# Fitting a nanobody to a charged helical surface

A protein surface rich in lysine, arginine and aspartate poses a chemical problem. Its charged groups are comfortable in water, so a binder that covers them must replace their hydrogen bonds while finding enough nonpolar surface to grip. The target here, a DUF4142 domain-containing protein from Deinococcus, offered such a site, built mostly from helices. All structures and binding effects below were computed, not measured.

The target, possibly one domain of the full protein: MKKVLALGLLLATASASAAGLTGTDTAFLAKAVRGNNFEIEAAKLALKMSRSEFNRTYARQMIADHTMLGAQVKTAVMNAAPGMQLPTTVTYKQWDMLQALKASGRGFDNLYRRQMISSHRETYNLFNAYSHSQNANRGLQQVIVAAKPKVHMHWNHAFNLAQ

The starting nanobody: EVQLVESGGGLVQPGGSLRLSCAASGFTISDAYMAWYRQAPGKGRELVAGIVSSRITVYADSVKGRFTISRDNAKNTLYLQMNSLRPEDTAVYYCAAVPGDDYSSDPNYRYWGQGTLVTVSS

The two are predicted to dock like this:
């Protein structure tokens, strides 16, 4: 009886990543997801209230791009922390900004422009800082690194909005 | 400890003016969203004015052109200049702050002052 010693190659099955989200990730998500929700809601107001077809075209792009970004962030979070719920609302600041847009009347396009410049600058700076964090979940960070150029473009285009 | 202390409320005739102040401590107001809210008897709190950034202020439609929000970062103080006051401006006025810092896991919390009463009556 010859015992064949099968040399079992120990395949290190990559455990389903045990790297959940860090405090850096959760602090980032709290700001970034609410910022993304704000961009979408402000753009929906622009579709209803803007007197500029140029601004409505920008708003349509904001809805499309930020909806896609939200989905990509959600997927990365589900992969890292399957049970985690993401914010579906905005901050108190962002809520007041939305109410001001609703109440702006003929000043809508001027206010929308100023809000889009400020919000995208803030989002770009947030994404840029997070992209360089050493304590970030890599899957989520890669989504943000890939999204950063588009946020920069949104910021640049906001300067061209009417009013 | 975050504290907001309002002052400057009082009784004023229609068409008059008041200046409200909100002294902040425990944080730097230039790092926070600062706003004024008001609550009339039997009503909810409503936004009056907010400073989003050095270039963006927000106003409720009912006060636009009459009220001016401002801040003095050196004094860590928020202001509300109220001109052309009307009886419907009668309310308790609250200073509010949403500190935006990297230490917080909840950027969506809000601090309140105790309020200052403004009464506009002939």
């Amino acid at each position: 009886m010859k015992k064949v010693l099968a040399l079992g190659l120990l395949l290190a099955t990559a455990s389903a990543s045990a790297a959940g989200l860090t405090g850096t990730d959760t602090a980032f998500l709290a700001k970034a997801v609410r910022g993304n929700n704000f961009e979408i809601e402000a753009a929906k107001l622009a579709l209803k209230m803007s007197r500029s077809e140029f601004n409505r075209t920008y708003a349509r792009q904001m809805i499309a791009d930020h909806t896609m970004l939200g989905a990509q962030v959600k997927t990365a979070v589900m992969n890292a922390a399957p049970g985690m719920q993401l914010p579906t609302t905005v901050t108190y600041k962002q809520w007041d900004m939305l109410q001001a847009l609703k109440a702006s009347g003929r000043g809508f396009d001027n206010l929308y422009r100023r809000q889009m410049i400020s919000s995208h600058r803030e989002t770009y700076n947030l994404f840029n800082a997070y992209s360089h964090s050493q304590n970030a979940n890599r899957g989520l960070q890669q989504v943000i690194v890939a999204a950063k150029p588009k946020v920069h473009m949104h910021w640049n285009h906001a300067f061209n909005l009417a009013q | 400890e975050v504290q907001l202390v309002e002052s400057g409320g009082g009784l004023v005739q229609p068409g008059g003016s008041l200046r409200l102040s909100c002294a902040a401590s425990g944080f730097t107001i230039s790092d926070a969203y600062m706003a004024w809210y008001r609550q009339a008897p039997g009503k909810g709190r409503e936004l009056v004015a907010g400073i989003v950034s050095s270039r963006i202020t927000v106003y409720a439609d009912s006060v636009k052109g009459r009220f001016t929000i401002s801040r003095d970062n050196a004094k860590n103080t928020l202001y509300l200049q109220m001109n052309s006051l009307r009886p419907e401006d009668t309310a308790v006025y609250y200073c509010a702050a949403v500190p935006g810092d990297d230490y917080s896991s909840d950027p969506n919390y809000r601090y309140w002052g105790q309020g200052t009463l403004v009464t506009v009556s002939s």

Numbering is sequential along each chain, not by an antibody scheme. Initially, binder Y33, Y37 and L47 gathered around target D96. In the binder's CDR2 loop, V52, I56 and V58 covered target K93, M97, A100 and R114, while V98 and R110 in its CDR3 loop lay against target Y92. Each variant was made from the best design so far and compared with it.

## 1. Y109->K

The CDR3 substitution Y109->K was predicted to improve binding and was kept. The tyrosine had only grazed target Y92, and the lysine made no lasting contact. However, the nanobody shifted: its R55 backbone gained a hydrogen bond to target R114, its K64 gained one to the backbone of target A103, and its Y37 stopped packing against target D96. The benefit was probably indirect.

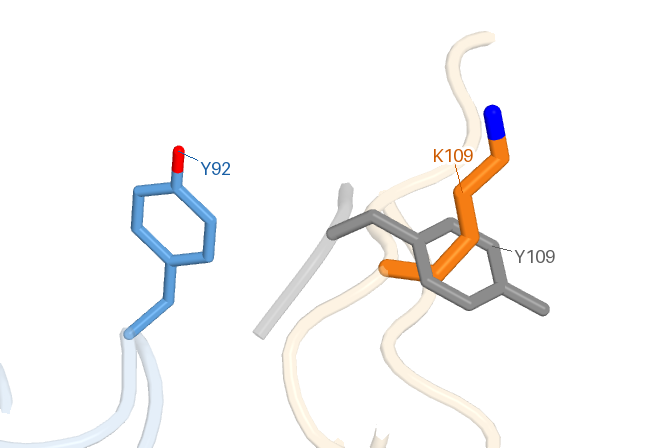
Y109->K near target Y92, with the old side chain in gray, the new one in orange and the target in blue. In every panel, a dashed line is a polar contact in that particular model; the description keeps to bonds found in a majority of the models.

## 2. R55->E + N108->H

Combining R55->E + N108->H gave a poorer predicted binder. In CDR2, E55 traded the backbone bond to target R114 for a salt bridge with target R121. In CDR3, N108 had nestled against target T91 and Y92 and hydrogen-bonded to the Y92 backbone, whereas histidine found no stable partner. Binder P107 also left target A30 and K31, although binder Y103 reached K31. This pair alone could not show which substitution was responsible.

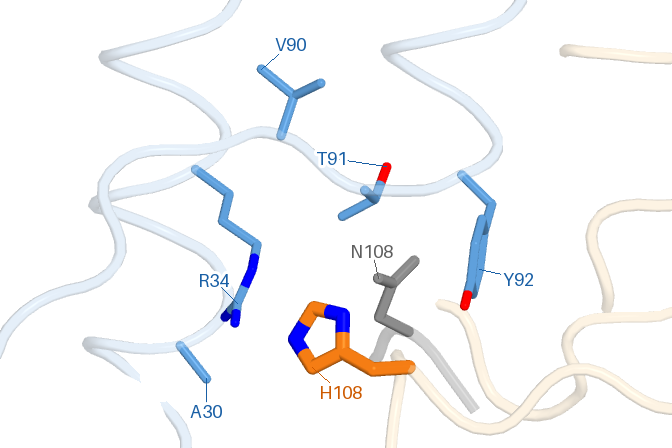
N108->H with target A30, R34, T91 and Y92.

## 3. N108->Y + R110->K

With N108->Y + R110->K, the nanobody was much less likely to bind, by the model. Both original residues had touched target Y92, so two supports for one ring changed together. The variant could not be placed reliably, leaving its new contacts unknown.

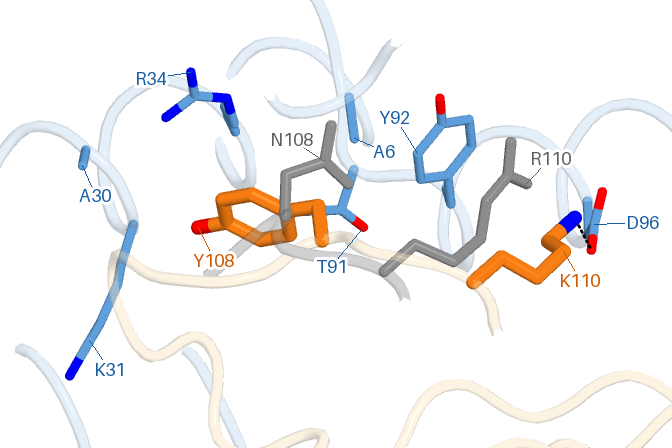
N108->Y + R110->K with target R34, T91, Y92 and D96.

## 4. R110->I

R110->I was predicted to impair binding severely, and no trustworthy complex emerged. Arginine had rested against target Y92. Its long chain and flat, charged tip suit an aromatic ring, a fit that short, branched isoleucine probably could not copy.

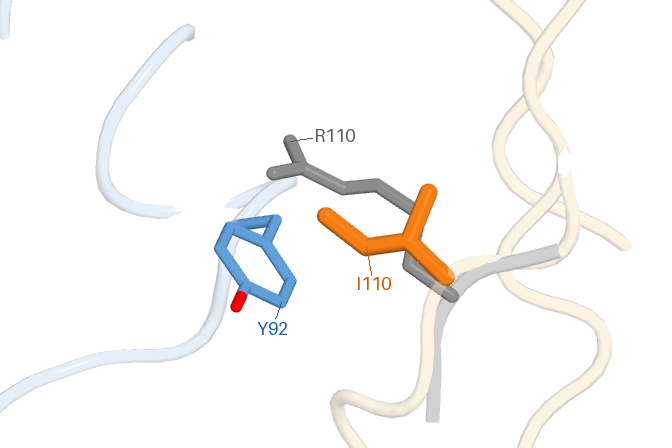
R110->I beside target Y92, with the variant laid onto the earlier pose.

## 5. R55->E

Alone, R55->E left the modelled interaction about the same and was not kept. The hydrogen bond to target R114 survived the charge reversal, plausibly because it came from the binder's backbone. This pointed to N108->H as the likelier problem in variant 2.

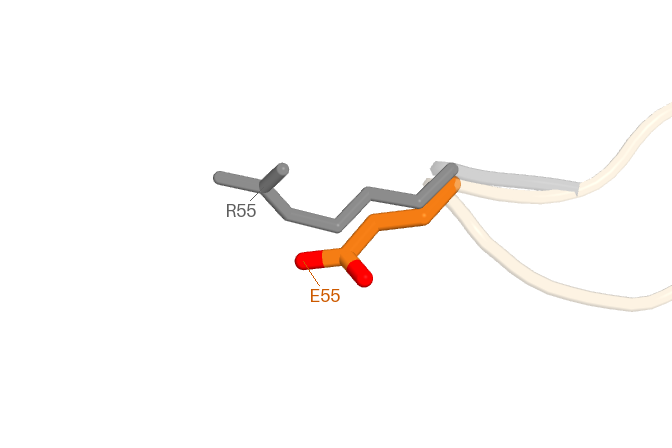
R55->E, with no target residue near enough to be drawn.

## 6. V52->E

V52->E produced a far poorer predicted binder, with no dependable placement. This CDR2 valine had sat against target K93 and M97. Although a nearby lysine might seem to invite glutamate, its hydrocarbon stem and the methionine offer nonpolar surface, where burying a charge was probably costly.

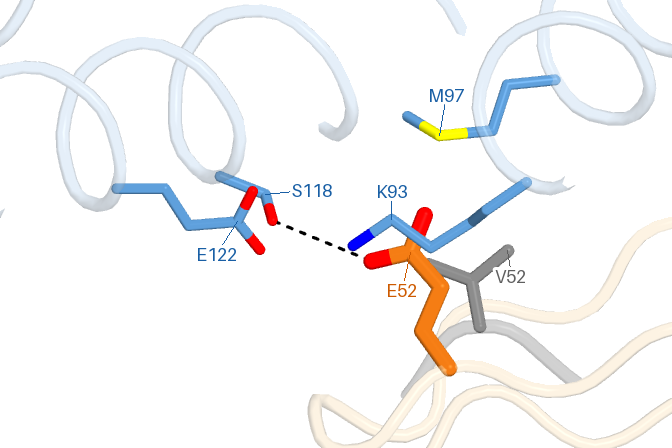
V52->E among target K93, M97, S118 and E122.

## 7. D101->I

The modelled interaction got weaker with D101->I. The CDR3 aspartate had only brushed target K31, while isoleucine packed against it. That added contact may have been worth less than a negative charge near the lysine.

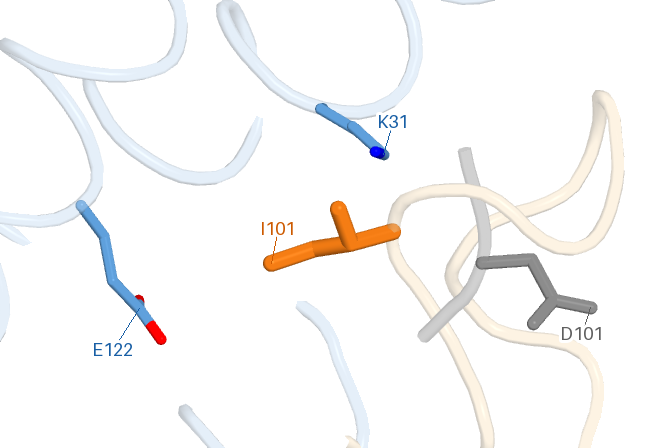
D101->I with target K31 and E122.

## 8. D101->Y

D101->Y was also predicted to impair binding. Tyrosine reached further than aspartate, covering target A27 as well as K31. Two uncharged replacements had now added packing yet fared worse, suggesting that aspartate contributed through its charge or its effect on loop shape.

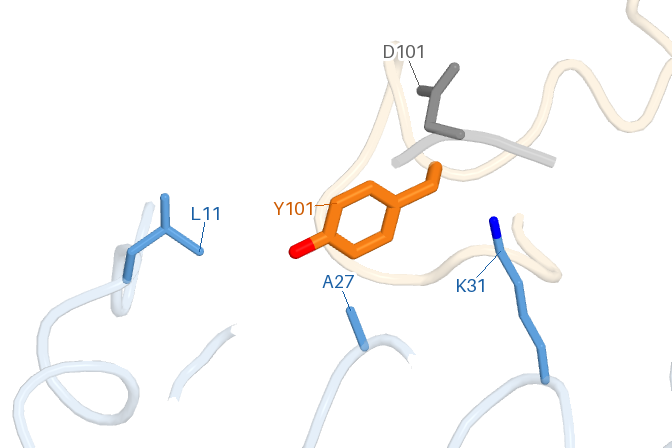
D101->Y near target A27 and K31, with the old binder laid onto the new pose.

## 9. P107->E

By the model, P107->E made binding much less likely. Proline had leaned on target A30 and K31, and the variant had no reliable bound arrangement. Losing the ring probably removed both a compact nonpolar contact and a restraint on CDR3.

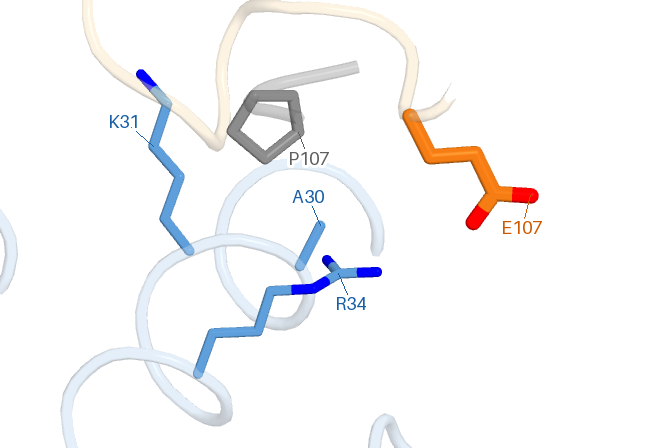
P107->E near target A30, K31 and R34, superimposed on the earlier pose.

## 10. N108->Y

On its own, N108->Y weakened the modelled interaction. Tyrosine hydrogen-bonded to target R34 and T89 and lay against R34 and Y92, while binder Y103 replaced binder P107 against target K31. These gains apparently did not repay the loss of asparagine's contact with target T91 and its bond to the Y92 backbone.

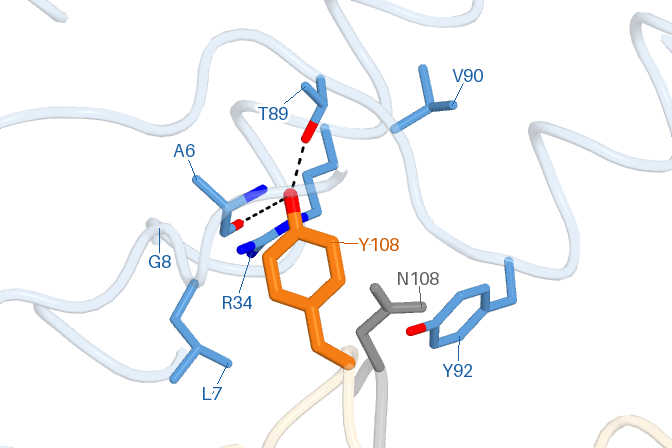
N108->Y with target R34, T89, V90 and Y92.

## 11. D102->Y + R110->L

The pair D102->Y + R110->L was a much poorer predicted binder, and its position on the target was uncertain. Binder D102 had made no persistent contact, whereas R110 had met target Y92. Losing arginine was the natural suspect after variant 4, but the two effects were not separated.

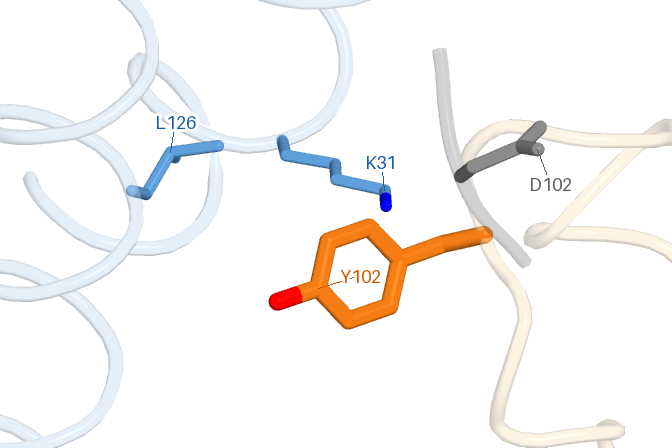
D102->Y near target K31 and L126, overlaid on the earlier pose.

## 12. N108->I

N108->I was predicted to impair binding. Isoleucine touched target R34 and T91, but its side chain could not hydrogen-bond to the Y92 backbone. Binder P107 lost target A30 and K31, and new packing by binder Y33 on target Y92 and binder Y103 on target K31 apparently did not compensate.

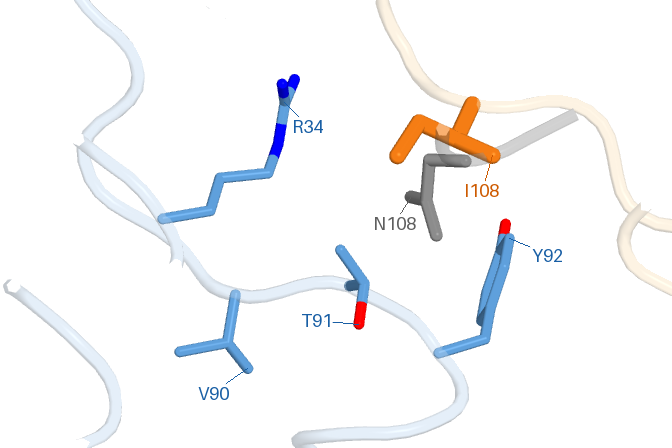
N108->I with target R34, V90, T91 and Y92.

## 13. N108->H

With N108->H alone, the modelled interaction became much weaker. Histidine merely skimmed target Y92, without asparagine's packing or backbone bond, so polarity alone seemed insufficient. The contacts did not establish why the drop was larger than in variant 2.

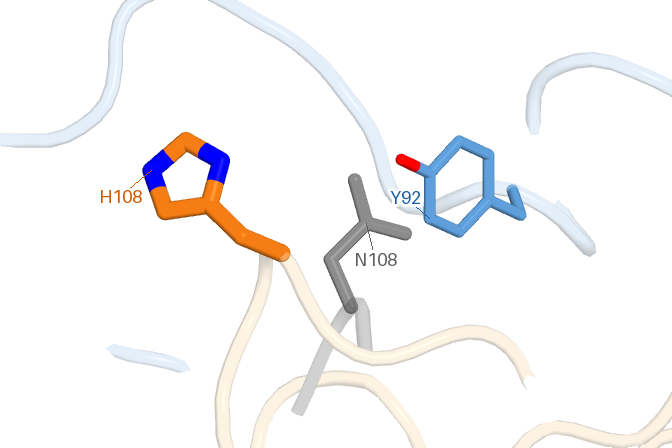
N108->H beside target Y92, with the old binder laid onto the new pose.

## 14. I29->F + S104->Y

I29->F + S104->Y gave a better predicted binder, and both substitutions were carried forward. Position 29 in CDR1 had no lasting target contact before or after. In CDR3, where serine had lacked a steady partner, Y104 hydrogen-bonded to target T24 and rested on A27.

Neighbouring binder Y103 gained packing against target T24, a hydrogen bond to that residue's backbone, and another from its own backbone to target K31. Binder V98 lost touch with target Y92. The contacts pointed to Y104, though the pair could not prove it.

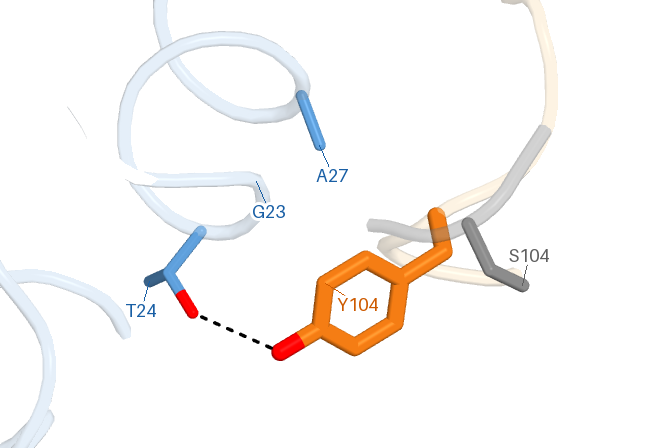
S104->Y with target G23, T24 and A27.

## 15. N108->F

N108->F was predicted to impair binding sharply. Phenylalanine settled against target R34 instead of T91 and Y92, with no polar group to keep the backbone bond. Binder Y103 also lost target A27 and binder P107 lost target K31, suggesting a disturbance along the loop.

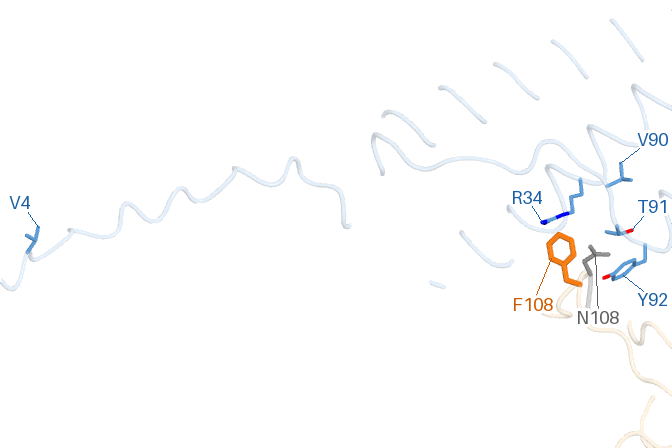
N108->F among target R34, V90, T91 and Y92.

## 16. Y104->S

The reversal Y104->S made the nanobody less likely to bind, by the model. Serine lost the bond to target T24 and scarcely reached A27, and binder Y103 lost its hold on both. Because binder F29 remained, this isolated a contribution from Y104, which seemed both to touch the helix and to position its neighbour.

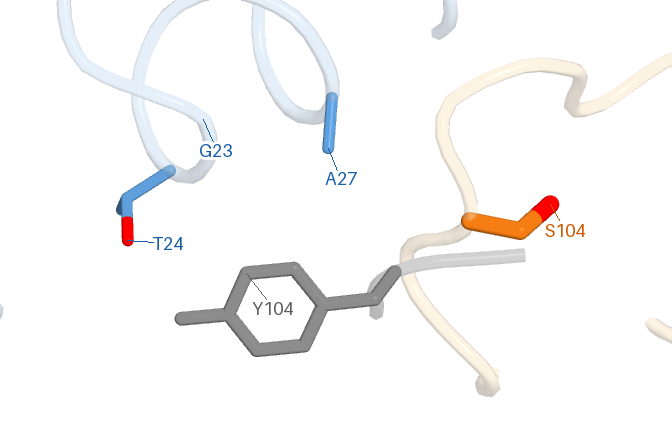
Y104->S with target G23, T24 and A27.

## 17. S105->A

The modelled interaction got stronger with S105->A, which was kept. Serine and alanine at this CDR3 position each only grazed target K31. Elsewhere, binder R55 came close to the similarly charged target R114, normally an unfavorable pairing. The contacts did not explain the gain.

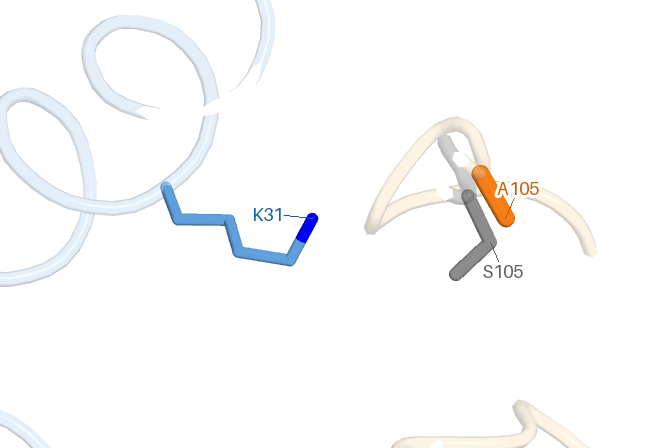
S105->A beside target K31.

## 18. N108->H

In this updated background, N108->H again yielded a far poorer predicted binder. No credible complex formed, so histidine's contacts could not be read. The changes elsewhere had apparently not made asparagine's fit against target T91 and Y92 dispensable.

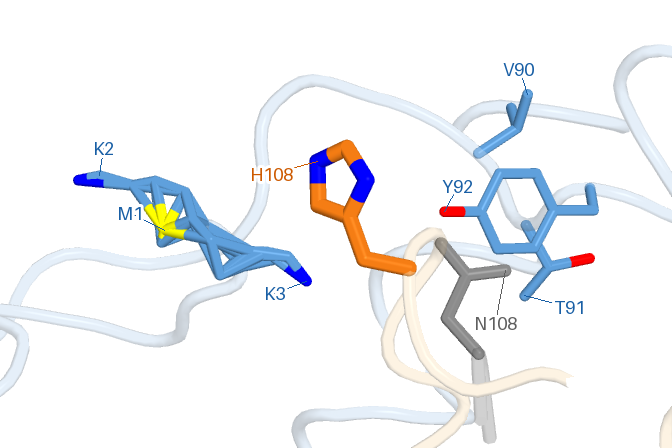
N108->H near target V90, T91 and Y92, placed on the earlier pose.

## The final design

The best design overall was variant 17, a far better predicted binder than the start, with a confidently modelled interface. It carried I29->F + S104->Y + S105->A + Y109->K.

Its sequence: EVQLVESGGGLVQPGGSLRLSCAASGFTFSDAYMAWYRQAPGKGRELVAGIVSSRITVYADSVKGRFTISRDNAKNTLYLQMNSLRPEDTAVYYCAAVPGDDYYADPNKRYWGQGTLVTVSS

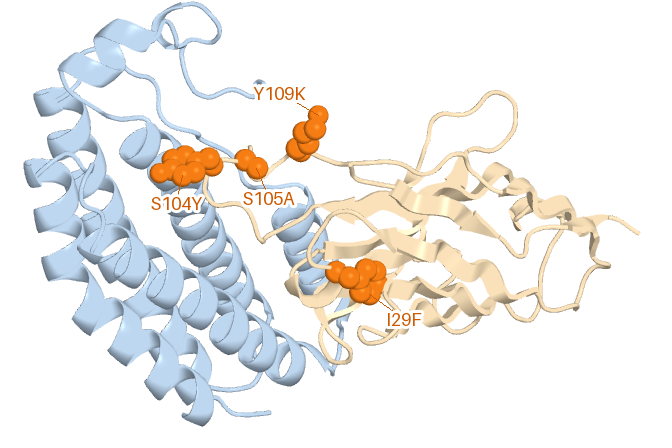
The whole final complex, with the target in pale blue, the binder in pale orange and the side chains changed from the start as orange spheres.

## What this target wants from a binder

Around target T91 and Y92, the predictions favor a precise fit: asparagine at binder 108 to bond with the backbone, and arginine at binder 110 to lie against the ring. Histidine, tyrosine, isoleucine and phenylalanine all fared worse at 108, as did every variant that replaced R110.

They also favor compact nonpolar residues against the target's lysines and their neighbours, with binder V52 on target K93 and M97, and binder P107 on target A30 and K31. Along the helix from target G23 to F28, they favor tyrosine at binder 104, supplying a ring and a hydrogen bond beside binder Y103. Binder Y33, R55 and K64 supplied further hydrogen bonds, although Y33 and K64 were never varied. Alanine at binder 105 and lysine at 109 were preferred despite little direct contact.

The predictions argue against glutamate at binder 52 or 107, even with a lysine nearby, and against trading binder D101 or N108 for bulkier side chains. At those last two positions, new contacts repeatedly came with weaker predicted binding.